The target was an IclR family transcriptional regulator from Alphaproteobacteria.

Target sequence: MVDDDEKDGGSLQSVVLTMQVLEQVVRTPKGVGVTSLAKALGTSKSRIHRHLQTLVRQGYVFQHEDSERYEVGHKLVSLVQSVSDNSGMVHAAYDPLLELRDALGHSAVASQLTPEGMLVIATVPGRSPIEIGVRVGSLLSFHSSAQGKVAAAFSSEAFQSRVLAGQLEAFTPSTIIEPAVLKKEFAEIRRRGWAIAPHETALGLNTLASPVFDASGMVCGATGIVDMVQSVGEVPTDEQIARTIKAARKISERLGYQVKH

Starting minibinder sequence: SGFVMYARAEQTPSEDIIREYAEKHDISVIIERDGDHLTLELRDLNRDYAPWNVDVIQRDGVSEFYLNIPEYFDPALVDFLDALITR

The two are predicted to dock like this:
């Protein structure tokens, strides 16, 4: 028997593969089969099957009685619920995101500010024939996403300085990577109360986001909409802006933020 | 990127139809079928982008298209998919 647990710089390769299998199951709608997993991960069907069966025994993956397809198991759902129960923003965001989606028809997204980026914690799919969305669990950059830029714009000067001094990766030719330009962008976002990022994360896509504040008055996240630039344009409509700001305000109030009049 | 795409069509285009529409749009397509699940590997012949992998579930006269969008978005591939689902 060949040793399946080859070490590479202190990593257990069988654990890495198991995590990759789990991630593919989570990311594949309606479940995934052994053949496509083996192709996607560049390994044998028999090796994939062993990892899947381990995940099934542990409750993280479920195999349907009538198929060779694997879906998310109950134990993973329980872990996600435990994490969600420790995040007041998930609970605060649900109804405002539904309202935003219902009013505008675009996918609505809420993200939580973390030291490394904006963590997407809730989404509501849009109603367009071709829906563009963002996956829950995605980590969005501070400089290239509307969610990240609006959170940075309402953060401290020290926080903004760290973003400006960090790695400003060019995801597209339109990504803002010059610190002086990005600093001006933060100032404009702070003045108007919302951000866009047309073509900046991916060519042809845009988001529109507004900041979410916690009870202490500190920015703790962002919420907004995402779609193709033909639908959420470089000059967003007054209704898109107003509804996005309103959703962010409602989430903030549900977190205990008190708006001064 | 974390961006995802979803589309639904009240039709189940054959593999020949998918290839016909891909050719019209200057797209190379590789199709693998596993029951009611197709995997499409789409490559824009006019761009130096990595291919997109689209998962298609064809069941009960309906096709559902799922895509994890990479760090770059290719509007030509979206145009192809739109033409296919609205034909």

Nothing here was measured; every structure and outcome was a computed prediction.

The first variant combined the binder swaps Arg8Pro, Ile57Gln and Glu71Ala, and was predicted to destabilize the complex greatly relative to the starting design, which served as the reference. Ile57 had rested against target Lys30, but the variant could not be placed reliably, leaving its contacts unknown. Proline lacks a backbone hydrogen-bond donor and may have disturbed the binder's first strand, which paired with the target.

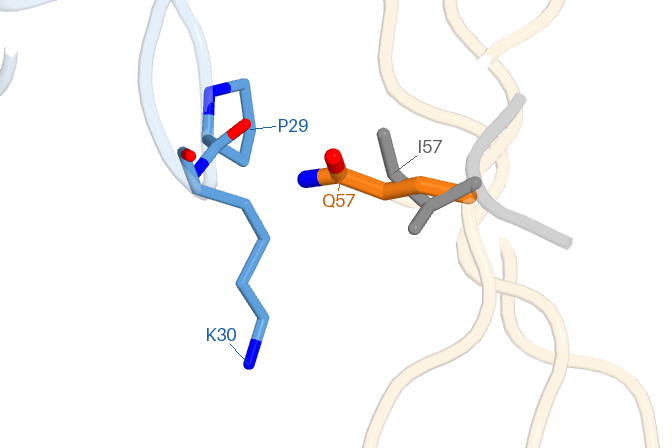
Ile57Gln near target Pro29 and Lys30, with the variant laid onto the earlier pose (old side chain gray, new orange, target residues blue). Only one of the repeated predictions is pictured each time, with dashes for its possible hydrogen bonds; only those that persist from model to model count as bonds in the text.

With Tyr49Leu, Glu64Tyr and Phe73His, the modelled interaction became much weaker. In a binder loop, Phe73 had lain against target Leu203, Gly204, Leu205 and Met228; histidine retained only Gly204. A smaller, polar ring probably suited this hydrophobic patch poorly, although the other swaps also removed marginal contacts.

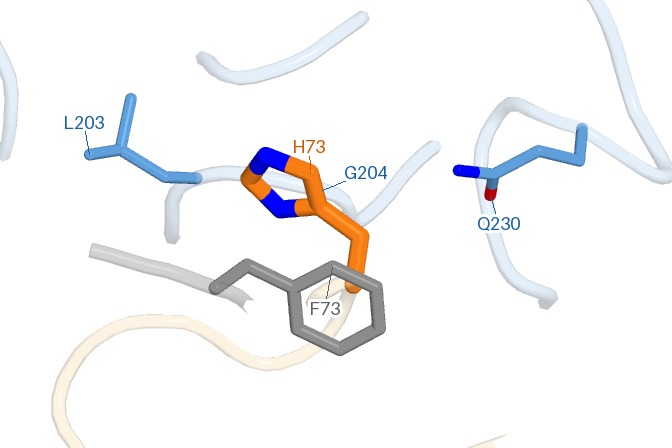
Phe73His beside target Leu203, Gly204 and Gln230, with the old binder laid onto the new pose.

Arg59Lys, in the fourth strand, left predicted stability essentially unchanged and was not retained. Neither positively charged side chain made lasting contact with the target.

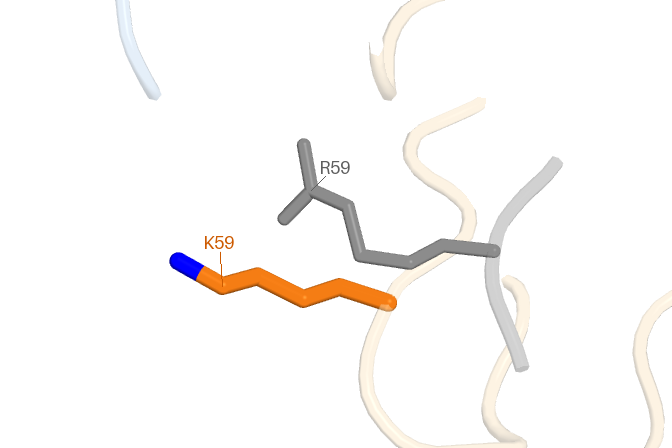
Arg59Lys, with no target residue close enough to draw.

Phe3Leu, Val4Ala and Tyr6Asn, all in the first strand, were predicted to destabilize the complex. Phe3 had reached target Val134, Thr201, Leu205 and Val226, whereas leucine reached only Leu205. Ala4 and Asn6 preserved the backbone hydrogen bonds to target Gly133 and Glu131 but gave up side-chain packing, which suggested that strand pairing needed bulk around it.

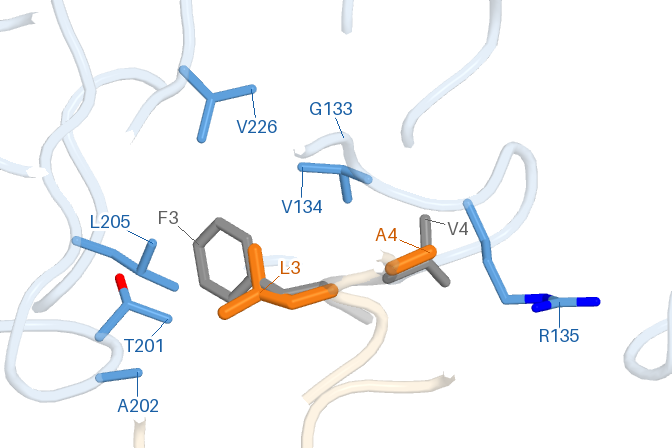
Phe3Leu and Val4Ala near target Gly133, Val134, Arg135 and Leu205.

The modelled interaction weakened with Gly2Lys, Tyr6Leu and Glu64Gln. Lys2 reached target Ser138 and Leu139 but forfeited glycine's backbone hydrogen bond to Arg135, perhaps because it was less flexible. Leu6 stopped packing against target Glu131, and outlying salt bridges to target Lys39 and Arg69 also disappeared.

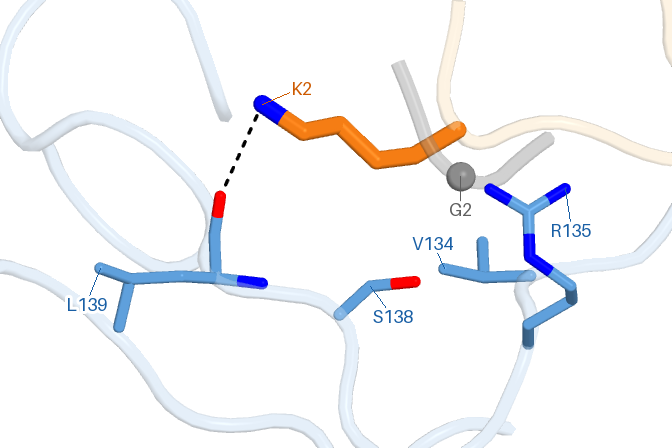
Gly2Lys among target Val134, Arg135, Ser138 and Leu139.

Leu67Ala, Glu71Asn and Pro75Lys were predicted to stabilize the complex, and this variant became the reference. Glu71 had only skirted the target, whereas Asn71 formed a backbone hydrogen bond with target Leu203. Lys75 grazed target Gln230, and position 67 remained out of contact. The loop may have settled more closely, although the same bond had appeared with glutamate in the Arg59Lys variant and so did not require asparagine.

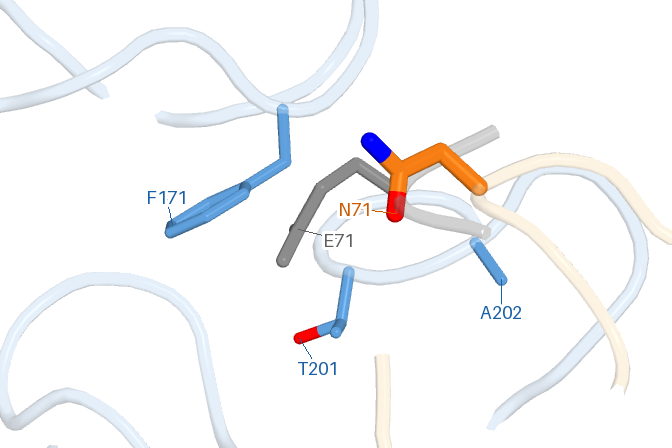
Glu71Asn near target Phe171, Thr201 and Ala202.

Ile57Val, Arg59Pro and Ile85Val together lowered the predicted stability of the complex. Val57 still met target Lys30, but the shorter Val85, in the second helix, largely withdrew from target Ile130. Pro59 removed a positive charge near target Arg69, though possibly at the cost of distorting its own strand.

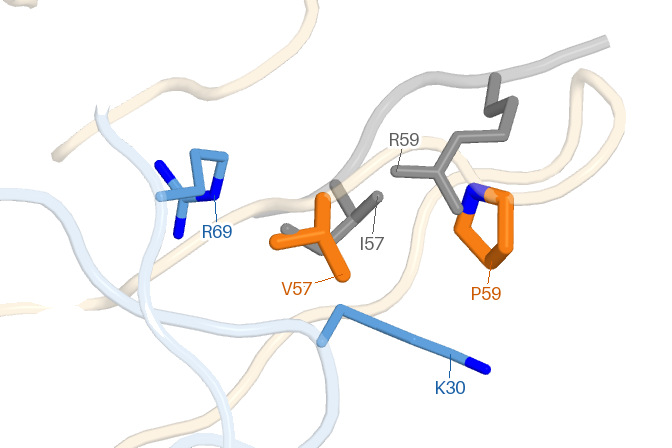
Ile57Val and Arg59Pro with target Lys30 and Arg69.

For Ala7Lys, Tyr72Val and Lys75His, the modelled interaction was weaker. Lys7 added a hydrogen bond to the backbone of target Pro129, Val72 settled against target Leu203, and His75 engaged target Met228 and Gln230. These gains did not explain the result, though placing charged Lys7 against hydrophobic target Ile130 may have been costly.

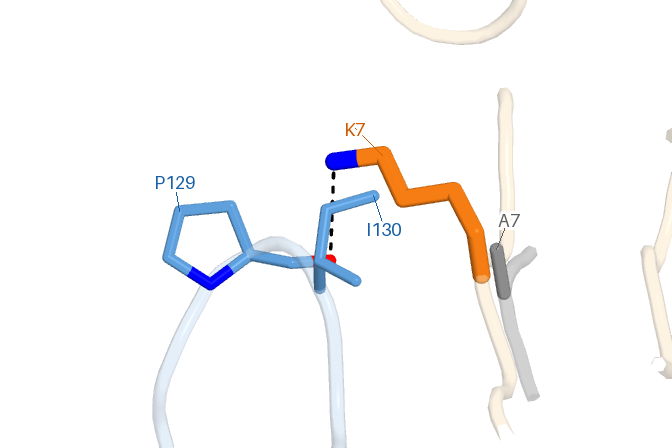
Ala7Lys beside target Pro129 and Ile130.

Pro70Ala, Phe73Tyr and Leu81Phe were predicted to destabilize the complex severely. Tyr73 kept the backbone bond to target Leu203 and the packing on Met228, but lost Ile132, Gly204 and Leu205. Its hydroxyl may have been unwelcome on this nonpolar surface, or losing proline may have loosened the loop. Positions 70 and 81 stayed at the fringe of the interface.

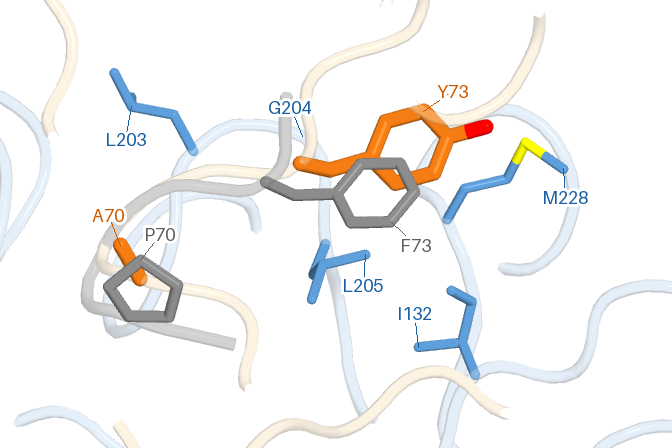
Phe73Tyr and Pro70Ala near target Ile132, Leu203, Leu205 and Met228.

Val4Glu, Asn71Thr and Lys75Asp weakened the modelled interaction. Glu4 lost valine's packing on target Gly133 and Val134 and formed no salt bridge with the adjacent Arg135, so its charge apparently brought no compensation. Thr71 preserved the backbone bond to target Leu203, while Asp75 lost touch with the target.

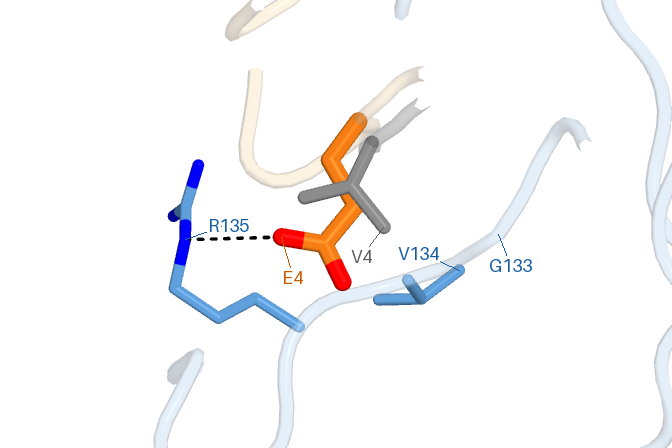
Val4Glu against target Gly133, Val134 and Arg135.

Tyr6Met, Arg8Lys and Ile57Val had no appreciable effect on predicted stability and were set aside. Met6 maintained the backbone bond to target Glu131, and the other positions kept their contacts. This tolerance of Val57 pointed to Arg59Pro or Ile85Val as the likelier cause of the earlier loss.

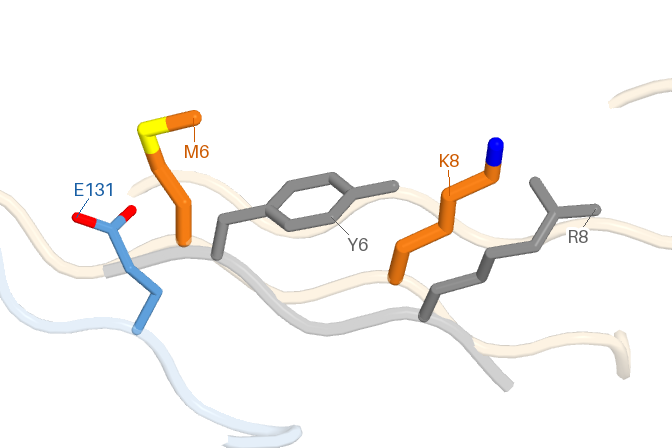
Tyr6Met and Arg8Lys, with target Glu131.

After Asp34Glu, in the second strand, the modelled interaction was about as strong as before, and the reference stood. The longer acid brushed target Gly33, Thr35 and Ser36 as well as Arg69, but engaged none firmly.

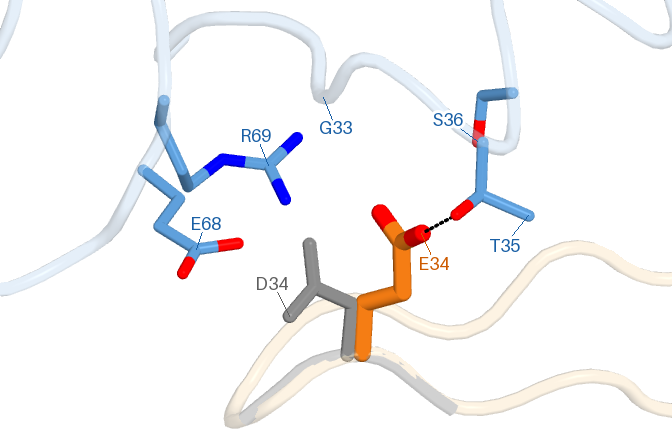
Asp34Glu near target Gly33, Thr35, Ser36 and Arg69.

Glu32Asp, Thr39Val and Asn68Asp strengthened the modelled interaction and were carried forward. In the fifth strand, Asn68 had hydrogen-bonded to target Arg135, and aspartate turned this into a salt bridge. That charge pairing was the likeliest contributor, since Asp32 simply preserved a salt bridge to target Lys39 and binder position 39 made no lasting contact.

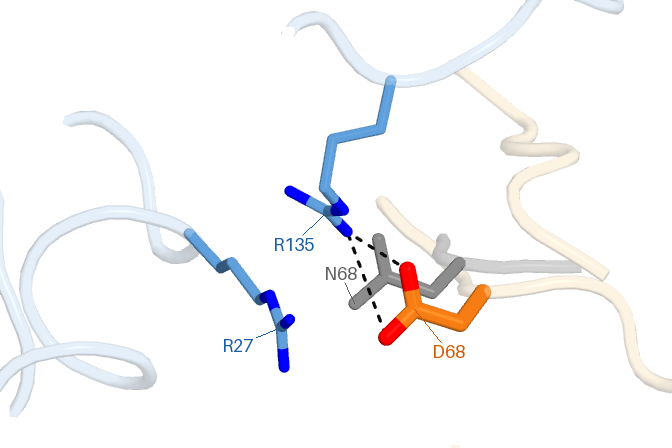
Asn68Asp with target Arg27 and Arg135.

Ser1Glu alone was predicted to destabilize the complex. The terminal serine had lightly touched target Leu140 and Thr201, whereas glutamate held no contact. A larger, charged residue may have fitted poorly there, though so little lost contact was an incomplete explanation.

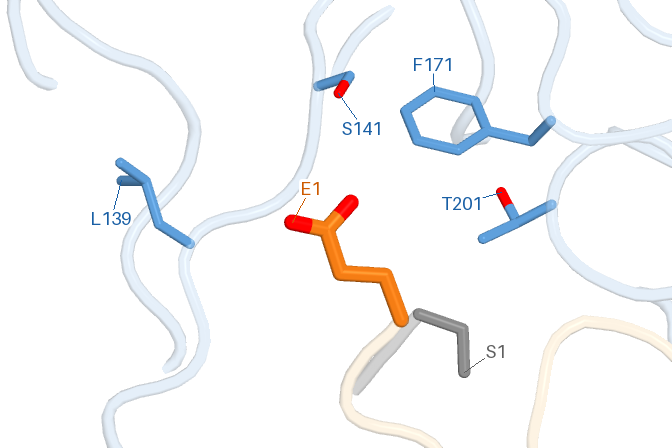
Ser1Glu near target Leu139, Ser141, Phe171 and Thr201.

The combination of Arg8Ile, Phe73Trp and Leu81Trp gave a weaker modelled interaction. Trp73 retained most of phenylalanine's contacts but lost target Met228, Trp81 no longer reached target Ile130, and position 8 stayed marginal. The bulkier rings may have been too large to seat well.

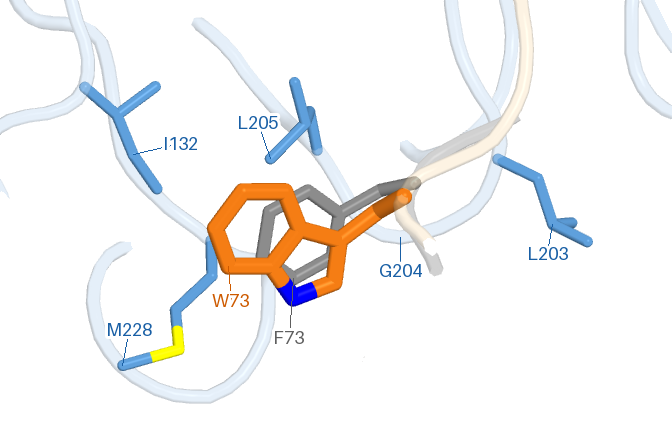
Phe73Trp among target Ile132, Leu203, Gly204, Leu205 and Met228.

Phe3Ile, Asp55His and Val78Lys were predicted to make the complex less stable. Like leucine before it, Ile3 retained only target Leu205, suggesting that this pocket needed an aromatic ring's reach. Lys78 gained contacts but brought a charge among hydrophobic target Ile130, Ile132 and Met228. Position 55 stayed away from the target.

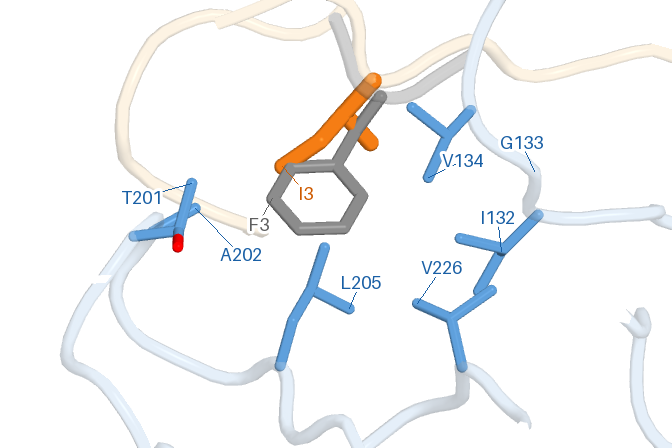
Phe3Ile near target Val134, Thr201, Ala202, Leu205 and Val226.

Leu81Phe alone was predicted to stabilize the complex and was retained. Leucine had scarcely reached target Ile130, whereas phenylalanine packed against it. Binder Met5, Phe73 and Val78 also gained contacts with target Ile132, Ile130 and Met228, respectively, despite a few losses elsewhere. The ring probably completed a hydrophobic cluster, and its earlier failure likely reflected the accompanying Pro70Ala and Phe73Tyr.

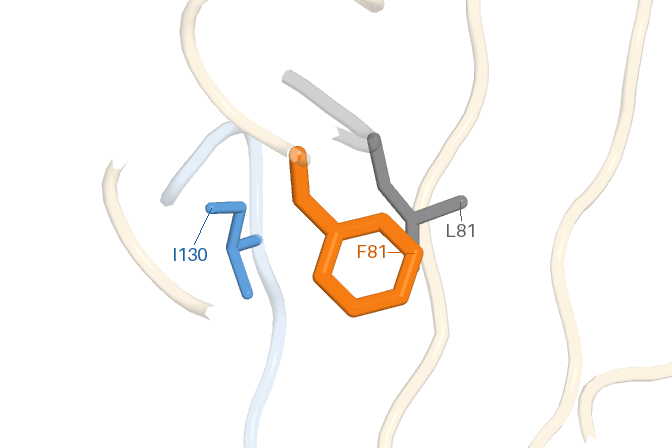
Leu81Phe beside target Ile130.

This variant was the best overall, carrying Glu32Asp, Thr39Val, Leu67Ala, Asn68Asp, Glu71Asn, Pro75Lys and Leu81Phe. Its interface was modelled with confidence, and its predicted interaction was much stronger than that of the starting design.

Final minibinder sequence: SGFVMYARAEQTPSEDIIREYAEKHDISVIIDRDGDHLVLELRDLNRDYAPWNVDVIQRDGVSEFYADIPNYFDKALVDFFDALITR

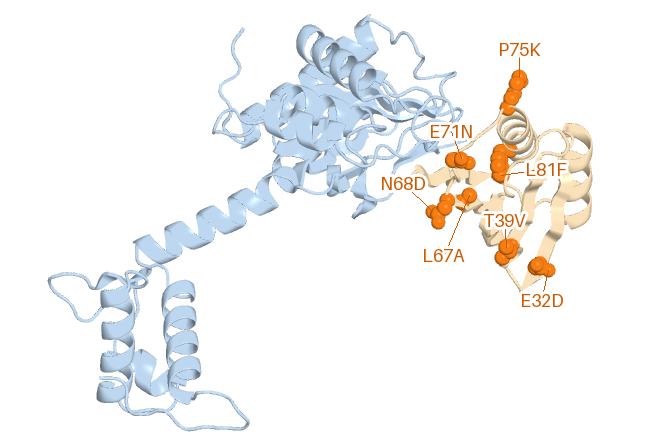
The final complex, with the target pale blue, the binder pale orange and side chains differing from the start as orange spheres.

Overall, the predictions favored a binder whose Gly2, Val4 and Tyr6 paired through the backbone with target Arg135, Gly133 and Glu131, with methionine tolerated at position 6. They favored phenylalanine at binder position 3, reaching target Val134, Leu205 and Val226, and at positions 73 and 81, joining binder Met5, Ile69 and Val78 over target Ile130, Ile132, Leu205 and Met228. Polar support came from binder Asp68 opposite target Arg135 and from the backbone of binder residues 71 and 73 at target Leu203.

The predictions disfavored glutamate at binder position 1 and, on the less certain evidence of combined swaps, aliphatic residues at position 3, other rings at 73, tryptophan at 81, prolines within strands and new charges against the hydrophobic surface. Conservative swaps at peripheral positions 34 and 59 offered no predicted gain.